The target is a HEAT repeat domain-containing protein from the Cyanobacteriota/Melainabacteria group: MSDYQSSFQSITDLIQGTAQSLKSKFDSFTFKLLVNGLKHEDYEAVVTSIEQLAKEKNPMAIPPLFFVYKAHPIVKAREKAWKAIEIIGDKAEVEKLTEGKETEDAVKALIQHYGNFKRN

The starting design is a 69-residue minibinder: SERRRERMRAWREMARLIEEGSRLIDMLVEMVESGDLDPRLYARILEAFIRTMERLIRVAKILFEEEEQ

In silico complex, binder last:
């Protein structure tokens, strides 16, 4: 590869690295906002957050969505959280990981399985 | 109440801004990966993304800082 081609490739790699870093930061920031929305007292805030998390299809949302499914006082919110899990991930895998466990232990198992993607 | 309806509109706006920002950043990544980098278009899309992020940050502050009061 010529010096010109090698130098040009280094510049394009830097530009791509910057864009990818920006995407990673955006995704992390918005994920935190949406998970905080799941904790909100207003039903509409919770539903809006569930719907957007399903659209983003981030598997890291499965543990907090499962908690909503098991613990939210409103039946409709619980139903929407399960539907979001079906959209994002593998329903059978979630059922396997959580079978026979109390809610806290089930969520911990899901975090262990889904929450480690960012380490690499 | 009117305050509750305003908050619900803000939550919907937050979701809209997240979706818009995601589209804009995906466009930036695609332009670089495709090798069809047009610097003027890239700058324009980046500028739109920054404005979207500024709006998102303002909405998020309203939604979460008001709760802390």
């Amino acid at each position: 590869m010529s010096d010109y081609q090698s130098s040009f490739q280094s510049i394009t790699d830097l530009i791509q690295g910057t864009a990818q870093s920006l995407k990673s930061k955006f995704d992390s920031f918005t994920f935190k906002l949406l998970v905080n929305g799941l904790k909100h007292e207003d039903y509409e805030a919770v539903v809006t957050s569930i719907e957007q998390l399903a659209k983003e299809k981030n598997p890291m949302a499965i543990p907090p969505l499962f908690f909503v499914y098991k613990a939210h006082p409103i039946v409709k919110a619980r139903e929407k959280a399960w539907k979001a899990i079906e959209i994002i991930g593998d329903k059978a895998e979630v059922e396997k990981l959580t079978e026979g466990k109390e809610t806290e232990d089930a969520v911990k198992a899901l975090i262990q399985h889904y929450g480690n993607f960012k380490r690499n | 109440s009117e305050r509750r309806r305003e908050r619900m509109r803000a939550w919907r706006e937050m979701a809209r801004l997240i979706e818009e920002g995601s589209r804009l950043i995906d466009m930036l990544v695609e332009m670089v990966e495709s090798g069809d980098l047009d610097p003027r278009l890239y700058a324009r899309i980046l500028e739109a993304f920054i404005r979207t992020m500024e709006r998102l940050i303002r909405v998020a502050k309203i939604l979460f800082e008001e709760e802390e009061q």

The site is mostly helical. Along it the target offers hydrophobic side chains (I15, L22, F26, F29, L33, L34), polar and charged ones (Q16, Q20, K23, E44, Q52, K55, E56), and a loop carrying H40, E41 and D42. The binder meets it with two helices, and every substitution below is made in the binder. All structures and verdicts on binding here come from computation, not from experiment.

What happens if we begin with W11Q in the first helix? The variant is expected to be a much weaker binder. Tryptophan lies against target G37, H40 and A45, whereas glutamine keeps only A45. A broad ring can cover the space beside a glycine, which a slim polar side chain probably cannot.

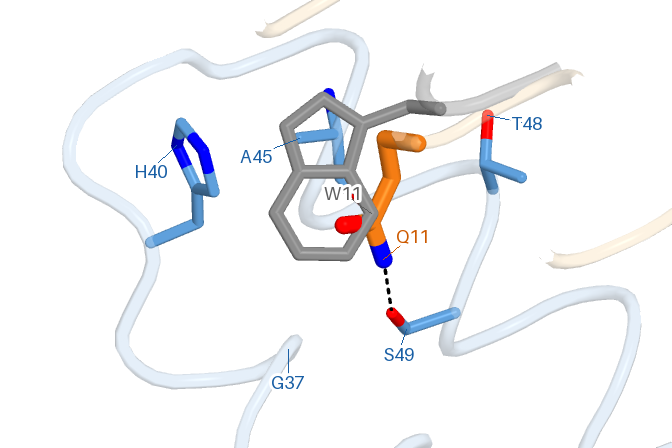
W11Q near target G37, H40 and A45, with the old side chain gray, the new one orange and target residues blue. These views use one predicted model apiece and draw its polar contacts as dashes; the discussion ignores those that don't recur across predictions.

How does I18W, two turns along, compare? It scores far below the starting design. Isoleucine fits among target T30, L34 and Q52. With tryptophan, the complex cannot be modelled reliably, so crowding is a reasonable guess but no more.

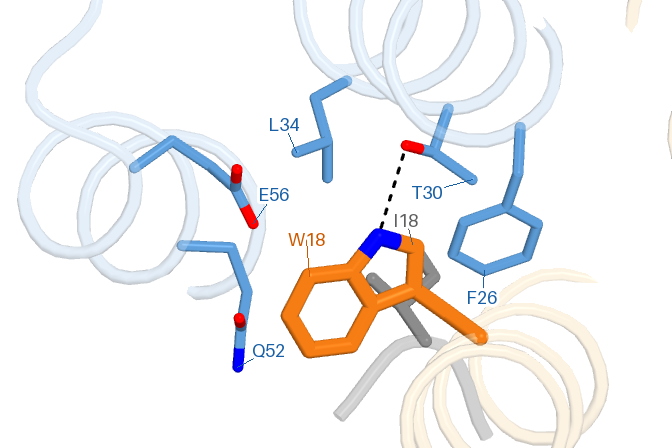
I18W with target T30, L34 and Q52.

What does removing a charge with E19N do? It is predicted to be neutral. Glutamate's salt bridge to target K55 gives way to a hydrogen bond from asparagine to target Q52, and one polar link seems to make up for the other. We keep E19.

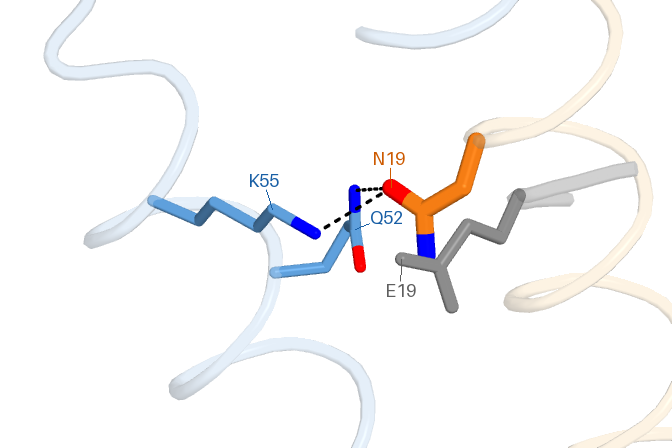
E19N with target Q52 and K55.

And S22Y, in the middle of the same helix? This substitution is expected to hurt. Serine only grazes target F26 and E56; tyrosine packs against both and hydrogen-bonds to target D27 and T30. Other contacts form too, but binder D26 loses its salt bridge to target K23, and binder V29 leaves target A19 and K23. Local gains may come at the cost of the fit farther along.

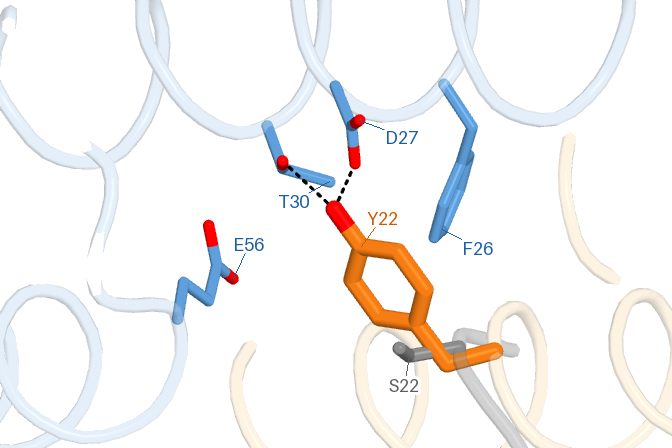
S22Y with target F26, D27, T30 and E56.

Turning to the second helix, what do you expect from L56F? It is predicted to weaken binding sharply. Leucine rests on target F29 and L33, while the phenylalanine variant has no dependable placement on the target. The ring may be the wrong shape for this spot.

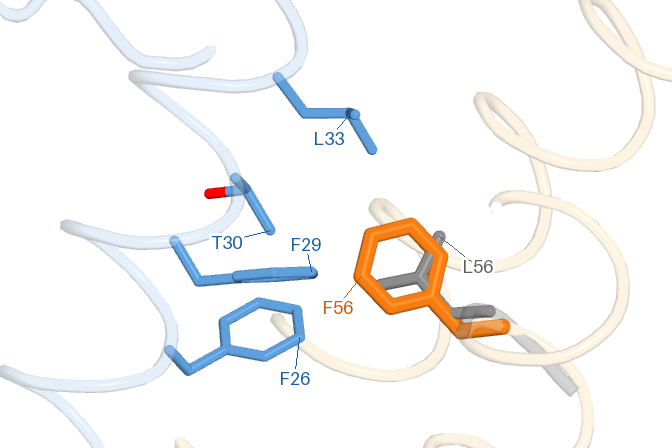
L56F with target F26, F29 and L33.

What about M53F, one turn earlier? This variant is expected to be a stronger binder, and it becomes the best design so far. Both side chains contact target F26 and F29, but a rigid ring plausibly fits that aromatic pair better than flexible methionine does. Binder L56 now reaches target F26 as well.

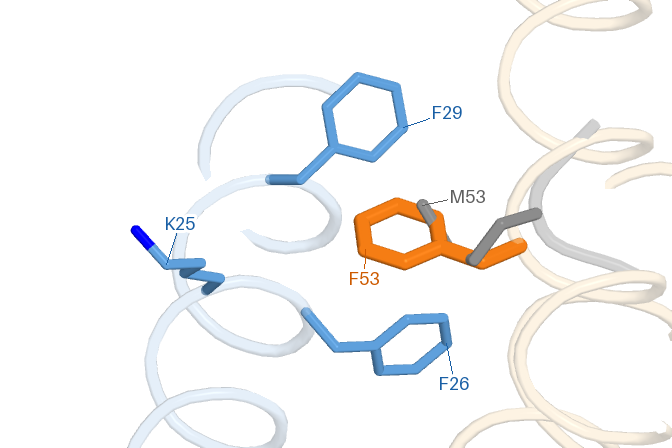
M53F with target F26 and F29.

With F53 carried forward, how does F64N fare? It scores about level with the best design so far. Phenylalanine touches target L33, G37 and H40, and asparagine holds no lasting contact, so the contacts do not explain the tie. F64 stays, although it appears dispensable.

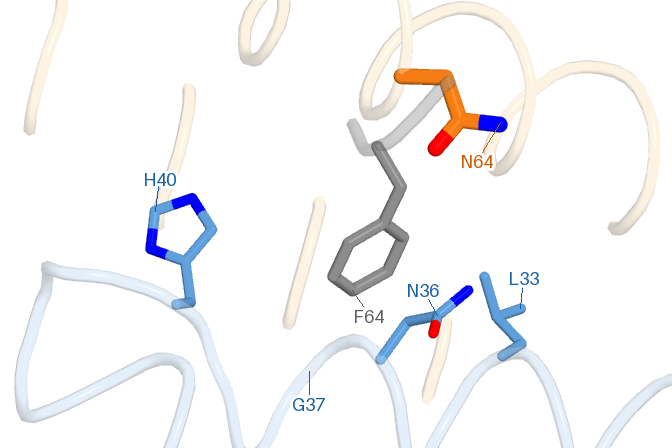
F64N with target L33, G37 and H40.

Back in the first helix, what does E19M bring? It is predicted to be deleterious. The salt bridge to target K55 disappears, and methionine merely brushes that lysine and target Q52. Since asparagine is tolerated here, the position seems to need a polar partner for the target, charged or not.

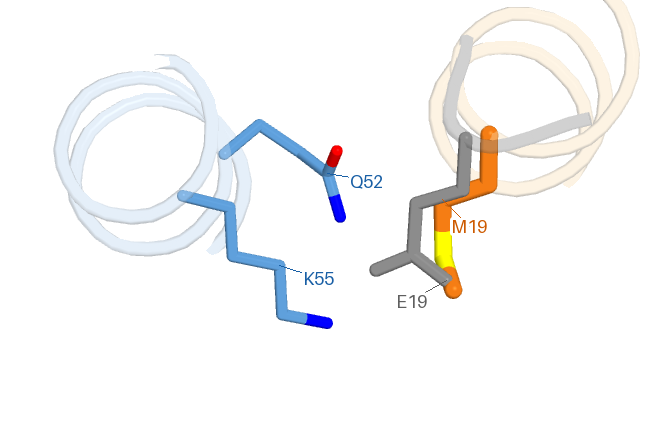
E19M with target Q52 and K55.

What if M14Y, S22R and V32A arrive together? The trio is predicted to strengthen binding, and all three are carried forward. Y14 extends methionine's contact with target L33 to L34 and T48. R22 lightly touches target Q52 and K55 in addition to F26 and E56. A32 keeps valine's contact with target Q16, adds I15, and hydrogen-bonds to Q16 through its backbone. This trial cannot tell us which deserves the credit.

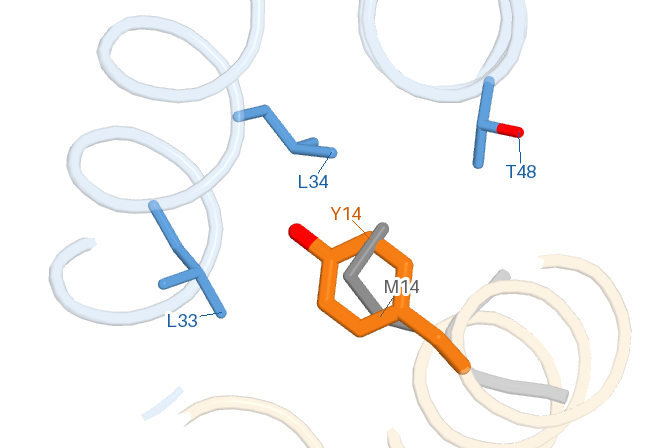
M14Y with target L33, L34 and T48.

Where do A15D, I25F and E67Y together take us? The result scores far below the best design so far. Beforehand, A15 sits against target Q52, I25 lies on target L22 and K23, and E67 has no stable partner. Afterward, the binder's placement is too uncertain to read. A charge at 15 or a ring at 25 might disturb close packing, but we cannot single out a cause.

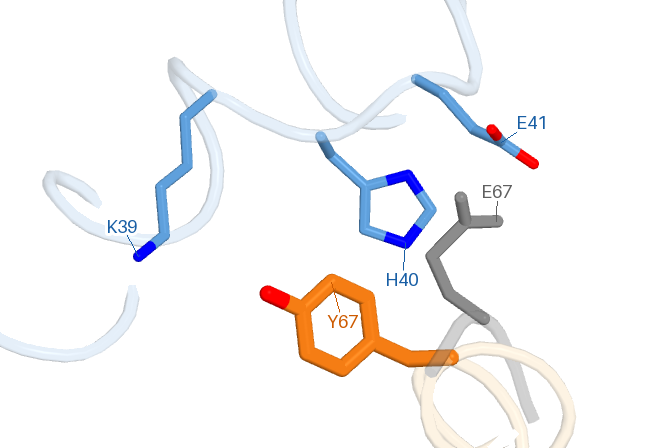
E67Y near target K39, H40 and E41, with the variant laid onto the earlier design's pose.

How about the combination G21K, L46F and E67I? It is expected to hurt badly, and again no trustworthy arrangement emerges. Originally G21 just skims target F26, L46 just skims target L22, and E67 makes no consistent contact. Slight contact need not mean spare room, so the larger residues at 21 and 46 are suspects, though neither is tested alone.

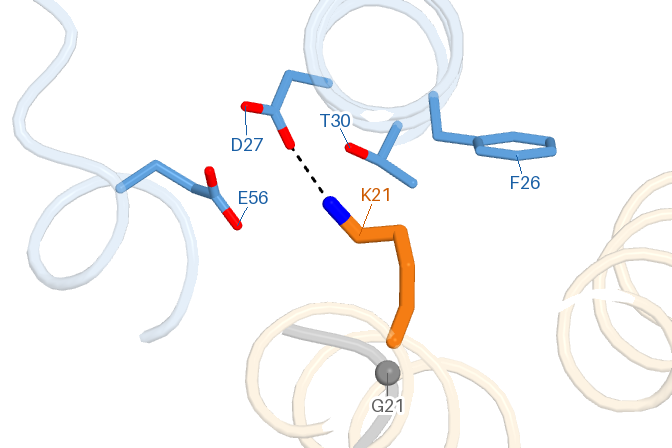
G21K with target F26, D27, T30 and E56.

What is the effect of removing one methyl group with A15G? Binding is predicted to weaken. Alanine packs against target Q52, whereas glycine hardly reaches Q52 or T48, and a hydrogen bond from binder W11 to target D42 is lost. Glycine also tends to destabilize helices, which may add to the cost.

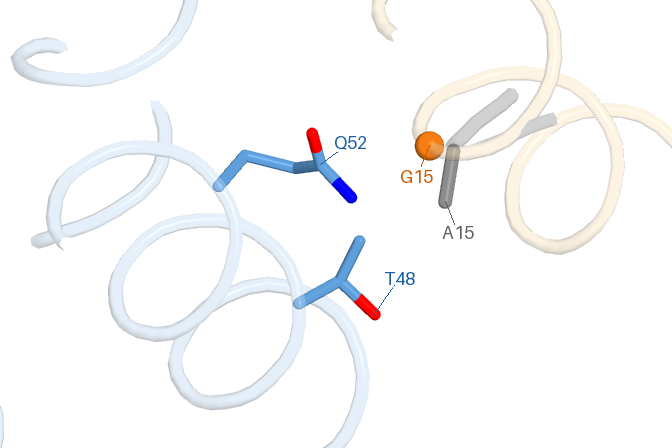
A15G with target T48 and Q52.

And R4A, near the binder's N-terminus? The prediction is essentially unchanged. Neither residue engages the target steadily, which fits a position outside the interface. Binder V29 loses its contact with target Q20 at no evident cost, and we retain R4.

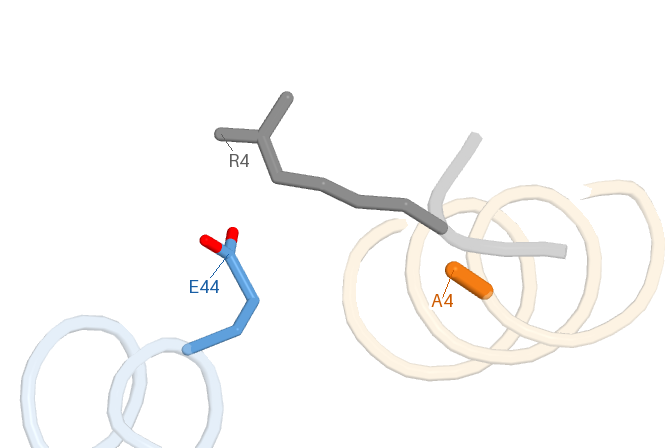
R4A with target E44.

What follows from R22L? The variant is expected to be a far weaker binder. Leucine packs against target F26 and E56 but gives up arginine's light contacts with Q52 and K55. A few contacts appear elsewhere, yet binder A15 loses its packing on target Q52, E19 its hydrogen bond to that residue, and W11 its hydrogen bond to target D42. Arginine may suit this partly polar patch because it is long, flexible and opposite in charge to E56.

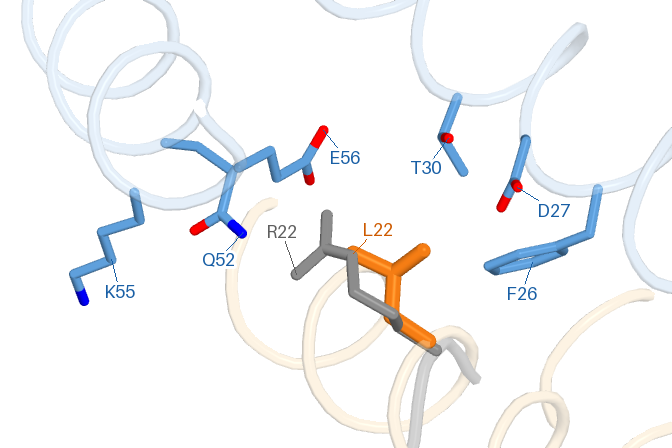
R22L with target F26, Q52, K55 and E56.

What do you make of D26E, L37F and L46V as a set? Together they are predicted to be strongly deleterious. Glutamate at 26 fails to keep the salt bridge to target K23, despite having aspartate's charge. F37, in the binder's loop, contacts target I15 as leucine does, and V46 loses leucine's faint touch on target L22. Binder A15 and V29 also part from target Q52 and Q20, respectively. The salt bridge may matter, but the blame cannot be divided.

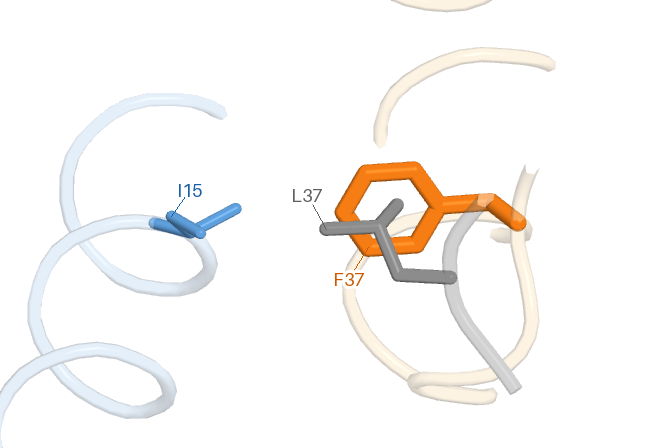
L37F with target I15.

How does the swap L56M turn out? It scores well below the best design so far, by a wide margin. Methionine touches the same target residues, F26 and F29, and binder R22 gains a hydrogen bond to target Q52. However, binder W11 loses its links to target D42 and E44, and Y14 leaves target T48. With phenylalanine also scoring poorly, leucine's particular shape seems to help seat the whole binder.

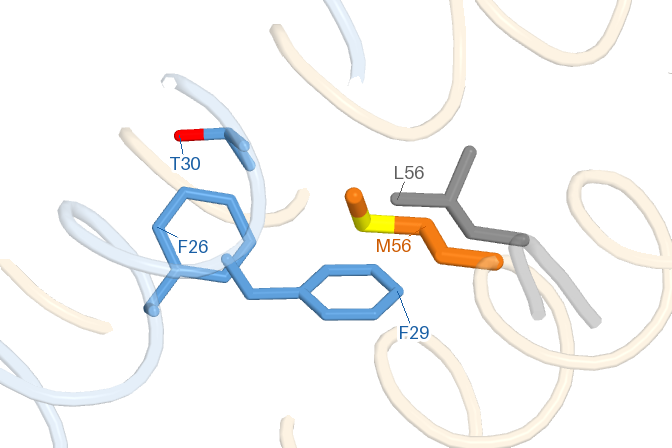
L56M with target F26, F29 and T30.

What does A32Q do at the end of the first helix? It is expected to help, and it joins the best design so far. Alanine contacts target I15 and Q16, with one backbone hydrogen bond. Glutamine keeps that packing, extends it to target A19, and hydrogen-bonds to the backbone of both I15 and Q16. Its length and amide tip probably let it reach backbone groups that alanine leaves unpaired.

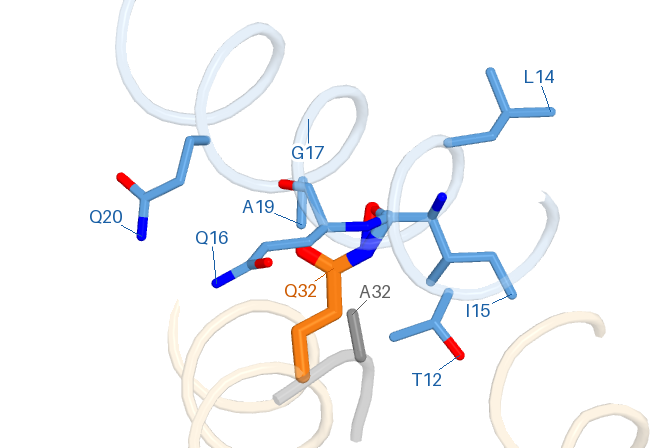
A32Q with target I15, Q16 and A19.

What happens when R22S restores the original serine? Binding is predicted to weaken greatly. Of arginine's light contacts with target F26, Q52, K55 and E56, only F26 remains. Binder W11 loses target E44, while L56 gains target L33. This reversal isolates R22 as a contributor in the present design. Its sparse contacts hardly explain so large an effect, though attraction to E56 could play a part.

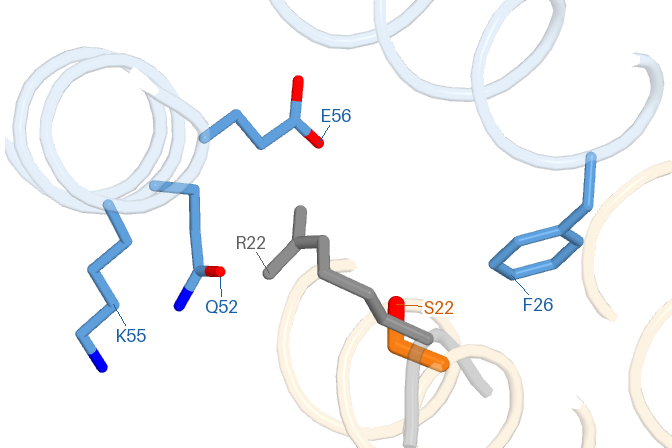
R22S with target F26, Q52, K55 and E56.

And what of D26N, I57E and F64H combined? They score far below the best design so far. N26 reduces the salt bridge with target K23 to a hydrogen bond. E57 still touches target F29, but puts a charged residue where isoleucine lay against the ring. H64 keeps target L33 and loses N36, G37 and H40, while binder W11 and Y14 lose target E44 and T48, respectively. The earlier tolerance of F64N points toward the other two substitutions, without proving either responsible.

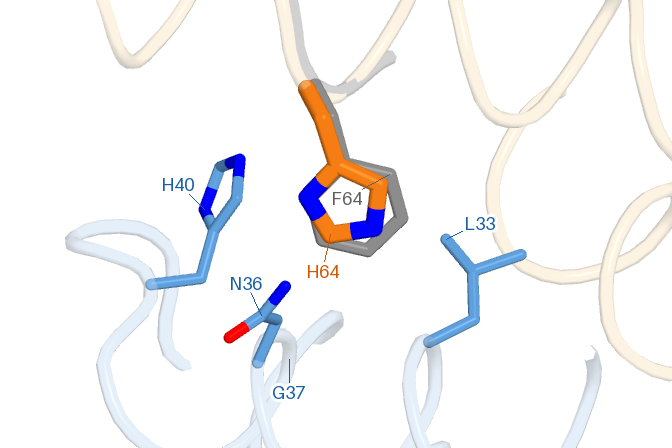
F64H with target L33, N36, G37 and H40.

The best design overall carries M14Y, S22R, V32Q and M53F. It is expected to be a much stronger binder than the start, and its interface is modelled with confidence. Its sequence is: SERRRERMRAWREYARLIEEGRRLIDMLVEMQESGDLDPRLYARILEAFIRTFERLIRVAKILFEEEEQ

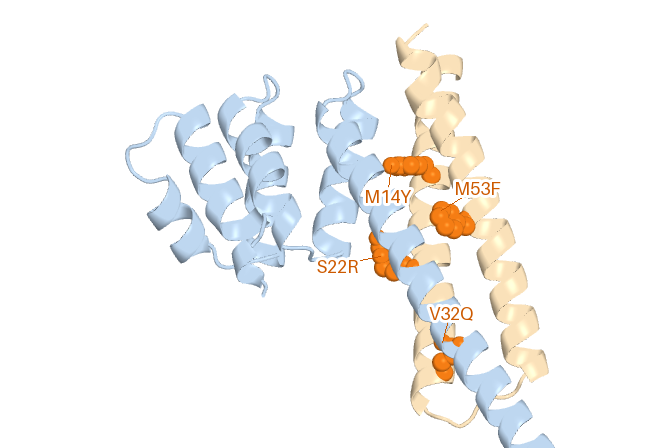
The final complex, with the target pale blue, the binder pale orange and side chains that differ from the start as orange spheres.

So what does this target want? At the hydrophobic center, the predictions favor an aromatic ring at binder position 53 and leucine at 56, both against target F26 and F29, with compact isoleucine at 18 against target T30 and L34. Toward the target's H40 loop, they favor the broad ring of W11. Y14 fits over target L33, L34 and T48, though its own contribution is never isolated.

Around that center, they favor alanine at binder position 15 against target Q52, a hydrogen-bonding or salt-bridging residue at 19 for target Q52 and K55, arginine at 22 near target E56, and glutamine at 32 for the backbone of target I15 and Q16. Keeping binder D26 paired with target K23 looks prudent, although it is only ever changed alongside other residues. Positions 4 and 64 each tolerate the single substitution tried.

The predictions argue against glutamine at 11, glycine at 15, tryptophan at 18, methionine at 19, tyrosine, leucine or serine at 22, and phenylalanine or methionine at 56. More broadly, they favor side chains that suit their own patch while preserving contacts along the rest of the binder.